# A nanobody against a bacterial DUF4258 protein

The starting design is a nanobody that lies across helices and strands of a bacterial DUF4258 domain-containing protein.

Target: MIEYEFSEHAYDMLRERNIQEAWVELALEDPEKKQPKDDGMLHYIRSIEQHGGRYLRVVVNPDARPQRIVTVFFDRRVRRPQ

Starting nanobody: QVQLQESGGGLVQAGGSLRLSCVASGRDSDIYRVVWFRQAPGKERKFVAAIVGDSTAYAESVKGRFTISRDNAKNTVHLQMNSLKPEDTAVYYCHSSDGYGSEYYWGKGTQVTVSS

The two are predicted to dock like this:
């Protein structure tokens, strides 16, 4: 379970891109992929059936308390495993 | 302080249904974001379903069988659980925040037992 807050930028992305907050919750709590990155961020990746199976990428700074969601977006470059 | 109380758990045969409730009470209680988790014996707590504002999401294992809903008039969130399986046996917890992580609340849990 992740306690988190949105950065101002991430919150703006939710509104501008019509990303539903519950989809972010799903990605954080039930990710399909979790990728630590060299810049210290964690990327949570989850397909969203309610949005055509598109992959939501949630970028988190895990060193903040609560953890900080830095940005969110649908990543067209993520491919479904076959 | 906000208090969350789960209810509606019990023993049910496989294929049956239960309706869980999470009631928020106390000063400035808020059910904007409510997440149901469950914890089977010896396992970690796992996400079940969330309602955040007007949006909902479900774990793959419960999709199509469980429905989360909010009744703002009663400051209550429900989890309707249909087609129950023995694998659904767990303590179910509701969890709330104000949507921006400033305050977090947990219920004490309600036991759901599904017999074959």
């Amino acid at each position: 379970m992740i306690e988190y807050e949105f950065s101002e930028h991430a919150y703006d992305m939710l509104r501008e891109r019509n990303i539903q907050e519950a989809w972010v919750e799903l990605a954080l709590e039930d990710p399909e992929k979790k990728q630590p990155k060299d810049d210290g961020m964690l990327h949570y990746i989850r397909s969203i059936e309610q949005h055509g199976g598109r992959y939501l990428r949630v970028v988190v700074n895990p060193d903040a308390r609560p953890q900080r969601i830095v940005t969110v977006f649908f990543d067209r470059r993520v491919r479904r495993p076959q | 302080q906000v208090q969350l109380q789960e209810s509606g758990g019990g023993l049910v045969q496989a294929g049956g249904s239960l309706r869980l409730s999470c009631v928020a009470s106390g000063r400035d209680s808020d059910i904007y974001r409510v997440v149901w988790f469950r914890q089977a014996p010896g396992k970690e707590r796992k996400f079940v379903a969330a309602i955040v504002g007007d949006s909902t999401a479900y774990a793959e294992s419960v999709k199509g069988r469980f429905t989360i809903s909010r009744d703002n008039a009663k400051n209550t969130v429900h989890l309707q659980m249909n087609s129950l399986k023995p694998e659904d046996t767990a303590v179910y917890y509701c969890h709330s925040s104000d949507g921006y992580g400033s305050e977090y609340y947990w219920g004490k849990g309600t036991q759901v037992t599904v017999s074959s």

Numbering runs sequentially along each chain, without an antibody scheme. Of the three binding loops, CDR1 faces target E21 and E25, CDR2 covers target A22 and L26, and CDR3 reaches target E3, Y4 and Y11. Framework aromatics rest against target M1, L26 and E29. All structures and binding effects here are computed and would need confirming by experiment.

Each variant carries swaps in the nanobody and is compared with the reference, the best design so far.

## Variant 1

Y32R/Y58L replaces a CDR1 tyrosine that hydrogen-bonds to target E21 and a CDR2 tyrosine that grazes target L26. The pair is predicted to boost binding and becomes the reference. R32 forms a salt bridge with target E21, while L58 stays peripheral. Charge pairing plausibly helps, though either swap could be responsible.

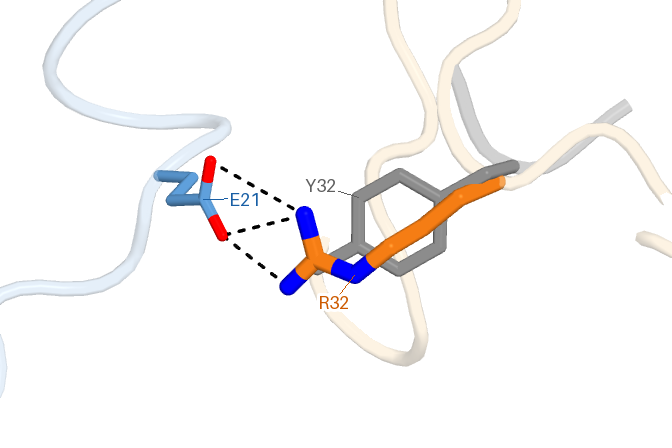
Y32R beside target E21, with the old side chain gray, the new one orange and the target residue blue. The close-ups each come from a single predicted structure, whose polar contacts are dashed; only those that persist from model to model count as bonds in the text.

## Variant 2

R33L/V35A/T56V/G101N alters two contacts with target E25: R33's salt bridge and V35's packing. T56's backbone bonds to target Q50, and G101 skims target E5 and P66. Binding is predicted to diminish sharply. No reliable pose emerges, perhaps because the glutamate loses both its countercharge and some cover.

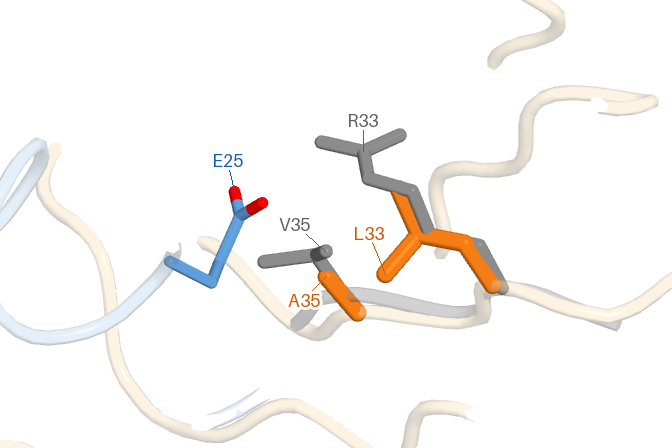
R33L and V35A near target E25, overlaid on the reference pose.

## Variant 3

A50N/G99V enlarges A50, which sits against target E25, and G99, which brushes target E5, F6 and Y11. The variant is predicted to diminish binding greatly. Its placement is uncertain, so crowding at position 50 or lost CDR3 flexibility are only possibilities.

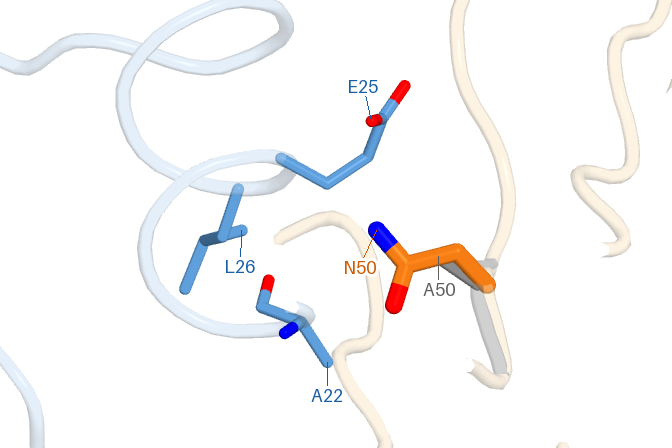
A50N among target A22, E25 and L26, overlaid on the reference pose.

## Variant 4

R32N/S55G/A59G/G99S changes the arginine paired with target E21, the serine contacting target Q20 and A22, and two marginal residues. Predicted binding is essentially unchanged. N32 and S99 make no lasting contact, and both glycines only graze the target. The position 32 salt bridge seems dispensable here, unless another swap compensates.

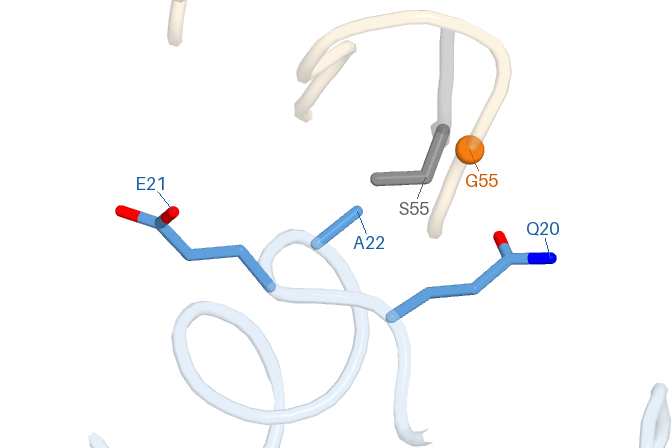
S55G beside target Q20, E21 and A22.

## Variant 5

L58Y/Y100F restores tyrosine near target L26 and removes the hydroxyl from a CDR3 ring resting on target Y11. Together they are predicted to diminish binding. Both positions keep their contacts, which leaves the loss unexplained.

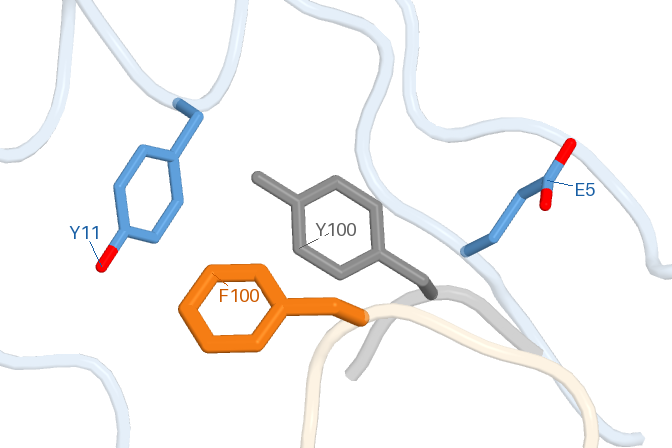
Y100F with target E5 and Y11.

## Variant 6

V52F/L58V enlarges the CDR2 residue covering target E21 and A22 and shortens the one near target L26. Binding is predicted to hold steady. F52 also reaches target E25, and V58 remains marginal. There seems to be room for a ring at 52, without evident benefit.

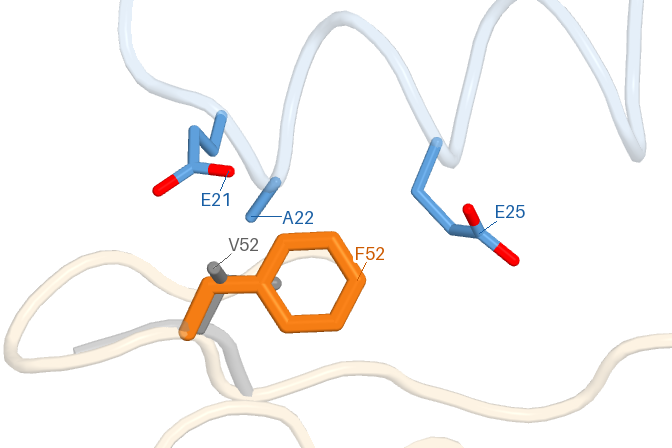
V52F against target E21, A22 and E25.

## Variant 7

R32Y/L58Y/Y100E/Y104R undoes the first variant, including its bridge to target E21, and replaces tyrosines lying on target Y11 and E3. The combination is predicted to diminish binding. Y32 regains its hydrogen bond, E100 disengages, and R104 meets target M1 and E3 without a salt bridge. Framework E60 also loses its bridge to target R46, so several losses may contribute.

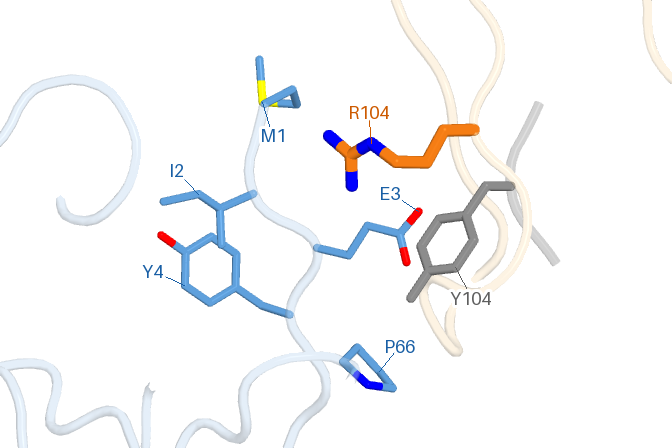
Y104R among target M1, E3, Y4 and P66.

## Variant 8

R33H/Y104N replaces the partner of target E25 and the ring against target E3. Predicted binding diminishes steeply, and the nanobody has no dependable pose. Histidine, shorter and mostly uncharged, is probably a poor substitute for arginine, although N104 may share the blame.

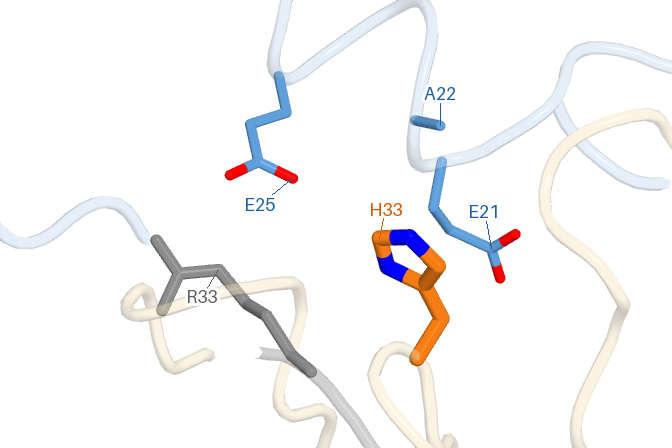
R33H near target E21, A22 and E25.

## Variant 9

R33L/S55R removes the charge facing target E25 and puts arginine where serine bonds to the backbone of target A22. This is predicted to diminish binding severely, with no convincing placement. Net charge is preserved, suggesting that an arginine's location matters more than its mere presence.

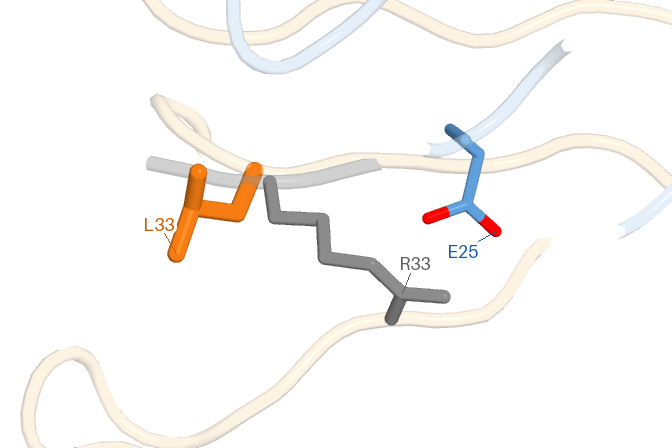
R33L beside target E25, overlaid on the reference pose.

## Variant 10

V52K/S55T/Y100N/Y104K changes two CDR2 residues along target Q20, E21 and A22, plus the rings on target Y11 and E3. Binding is predicted to diminish greatly. No clear pose remains; burying lysine at a hydrophobic position while shedding aromatic contacts may outweigh any attraction to nearby glutamates.

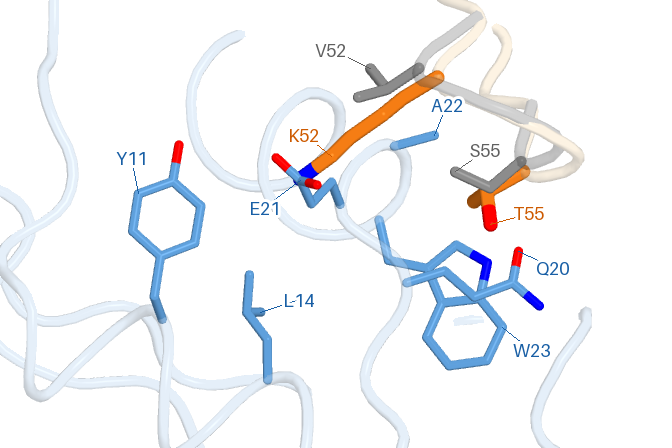
S55T and V52K near target Q20, E21 and A22, overlaid on the reference pose.

## Variant 11

A57S/G101N adds a hydroxyl to the alanine nestled against target A22 and L26, and an amide near target E5 and P66. The swaps are predicted to diminish binding. S57 keeps its packing and gains a hydrogen bond to the backbone of target A22, while N101 finds no stable partner. That bond may not repay the cost of stripping water from a hydroxyl in a nonpolar spot.

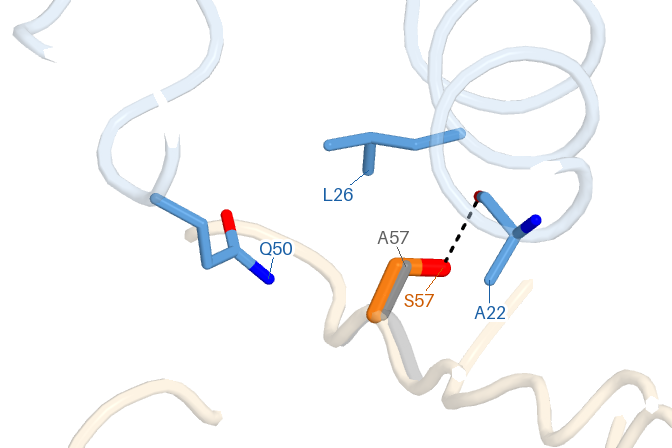
A57S with target A22, L26 and Q50.

## Variant 12

R32W/R33Y puts aromatics in place of the arginines paired with target E21 and E25. Predicted binding diminishes drastically, and the pose becomes uncertain. Neither ring can balance a carboxylate's charge, and their bulk may fit poorly against the helix.

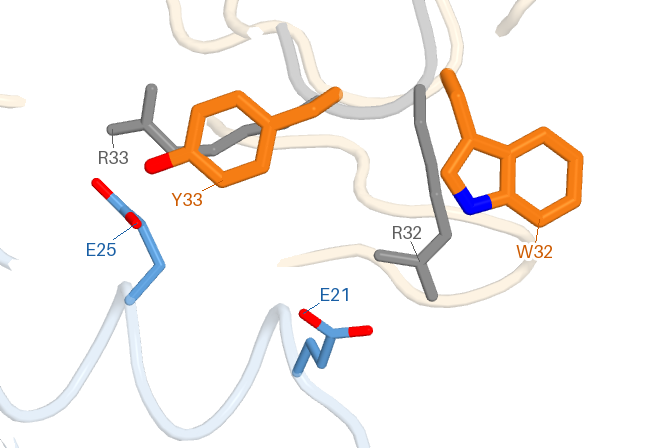
R32W and R33Y facing target E21 and E25, overlaid on the reference pose.

## Variant 13

Y100F/Y104G trims the tyrosine on target Y11 and removes the side chain on target E3. Little change in binding is predicted. G104 loses contact, but F100 now lies against target Y4, F6, E21, E25 and L28, with a backbone-to-backbone hydrogen bond to target Y4. This rearrangement may offset the missing ring.

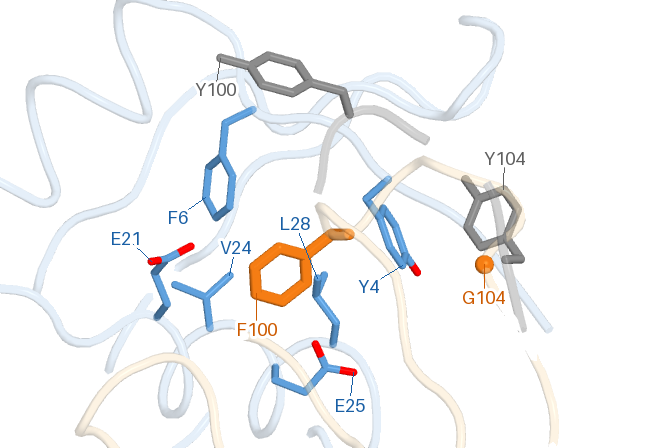
Y100F and Y104G near target Y4, F6, E21, E25 and L28, with the reference overlaid on the new pose.

## Variant 14

S55Q/T56V changes the serine at target Q20 and A22 and the threonine bonded to target Q50. Binding is predicted to stay level, so variant 1 remains the reference. Q55 adds a hydrogen bond to the backbone of target E21. V56 keeps its bond through the main chain, which probably explains the tolerance there.

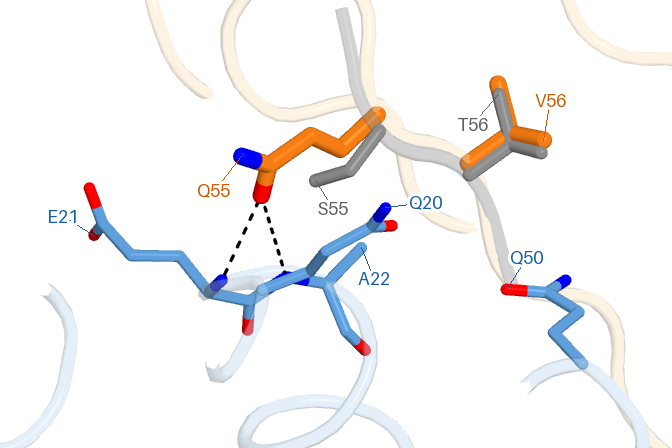
S55Q and T56V with target Q20, E21, A22 and Q50.

## Variant 15

L58W/G101R/S102R/Y104F enlarges three residues with little or no target contact and removes the hydroxyl from the ring on target E3. The set is predicted to boost binding, and all four swaps carry forward.

W58 reaches target Q50, and F104 rests on target E3 and P66. R101 lies along target Y4, E5 and F6 and forms a salt bridge with target E25, while R102 pairs with target E5. These additions apparently outweigh losing the bridge from framework E60 to target R46, though no single swap can be credited.

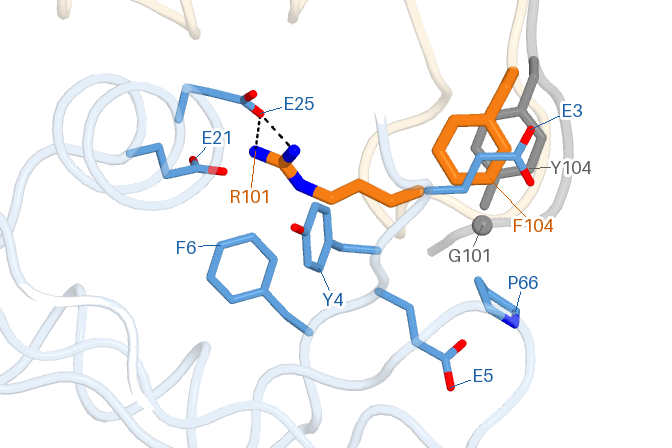
G101R and Y104F among target E3, Y4, E5, F6, E25 and P66.

## Variant 16

V52I/Y100S extends the side chain on target E21 and A22 and shrinks a tyrosine that now only brushes target E5 and F6. A boost in binding is predicted, making this the reference. I52 keeps the same partners, S100 grazes target E5, and R101 now bridges to target E21. Snugger packing or a less crowded CDR3 could explain the gain, but the contacts do not decide it.

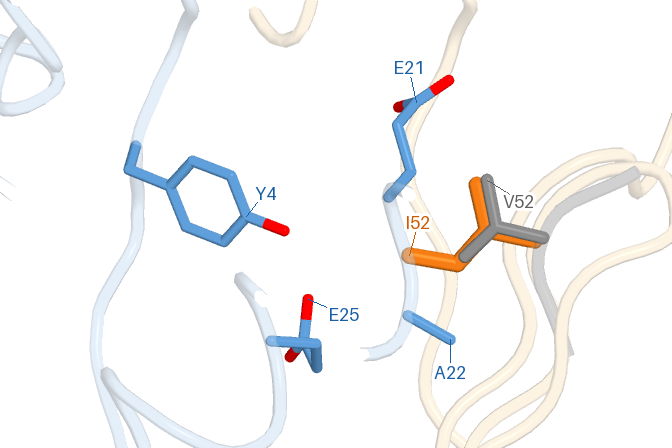
V52I beside target Y4, E21, A22 and E25.

## Variant 17

S55R/T56D/A59V/S100A alters CDR2 contacts with target Q20, A22 and Q50, plus residues skimming target D30 and E5. It is predicted to diminish binding heavily, leaving no trustworthy pose. Both variants containing S55R fare badly, hinting that arginine fits poorly where glutamine is tolerated, though neither isolates it.

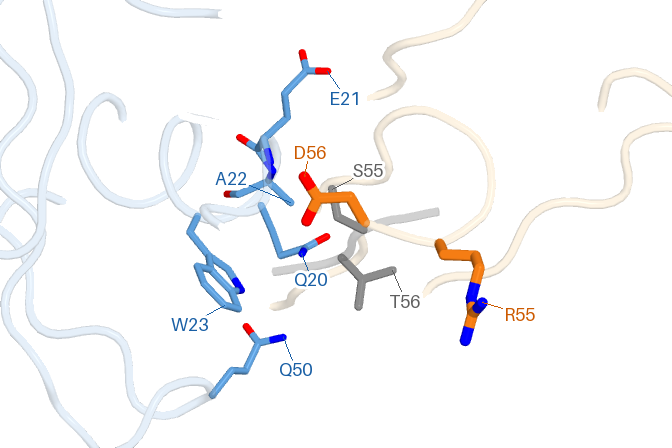
S55R and T56D near target Q20, A22 and Q50, overlaid on the reference pose.

## Variant 18

S100L/R102G replaces the serine grazing target E5 and the arginine that bridges to it and touches target P66. The pair is predicted to diminish binding. Neither newcomer holds a contact, and R101 loses its hold on target Y4 and E5. R102 may therefore help position its neighbor, despite sitting near the like charge of target R68.

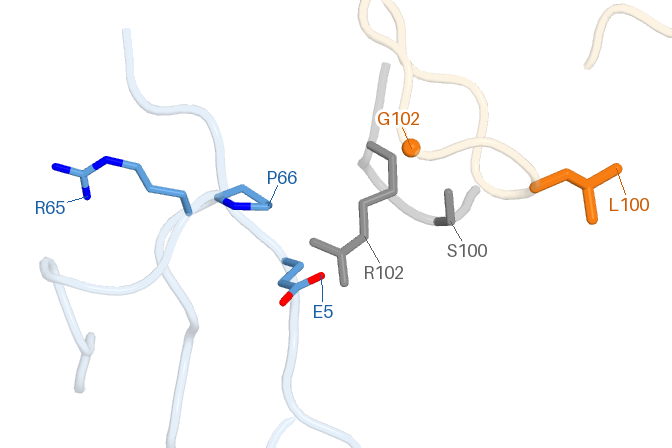
R102G and S100L near target E5, R65 and P66.

## Variant 19

R32L/R102L substitutes leucine for the arginines paired with target E21 and E5. Predicted binding diminishes. Both salt bridges vanish, neither leucine engages, and R101 slips off target F6. Hydrophobic bulk seems unable to replace charge pairing here.

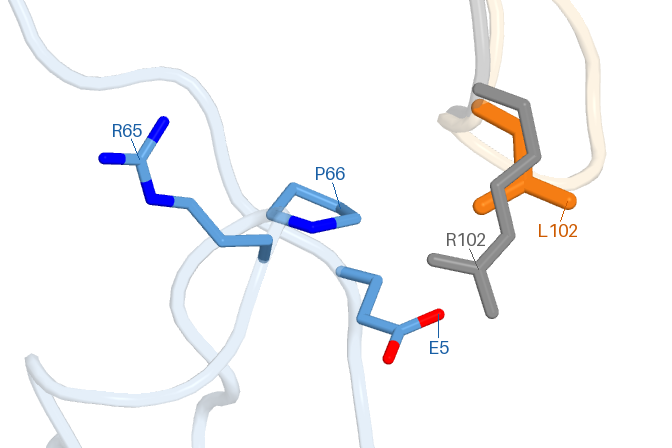
R102L near target E5, R65 and P66.

## What this target wants

The best design is variant 16, which carries Y32R/V52I/Y58W/Y100S/G101R/S102R/Y104F. Together these swaps are predicted to boost binding greatly over the start, with a confidently modelled interface.

Final nanobody: QVQLQESGGGLVQAGGSLRLSCVASGRDSDIRRVVWFRQAPGKERKFVAAIIGDSTAWAESVKGRFTISRDNAKNTVHLQMNSLKPEDTAVYYCHSSDGSRREFYWGKGTQVTVSS

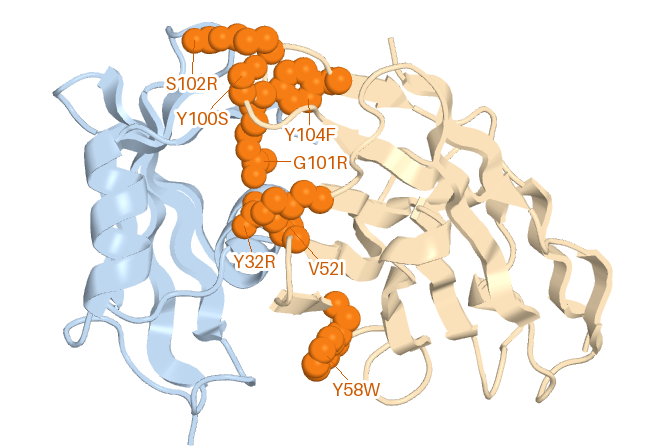
The final complex, with the target pale blue, the nanobody pale orange and side chains that differ from the start as orange spheres.

The predictions favor arginines placed against the target's glutamates: R33 at target E25, R32 and R101 at target E21, and R102 at target E5. Every variant lacking R33 fares far worse, although each carries other swaps. R32 appears more negotiable.

Around these charges, the predictions favor nonpolar packing: small alanines at 50 and 57, isoleucine at 52, and aromatics at 58 and 104, with serine at the peripheral position 100. Framework F37, F47 and W106 cover target M1, L26 and E29, and K63 pairs with target E49, though none of these is varied.

Judging from combined swaps, the changes to avoid are removing R33 or R102, making 50 or 57 polar, and placing charges at 52, 55 or 56. An added hydrogen bond or a wider contact does not by itself ensure stronger predicted binding.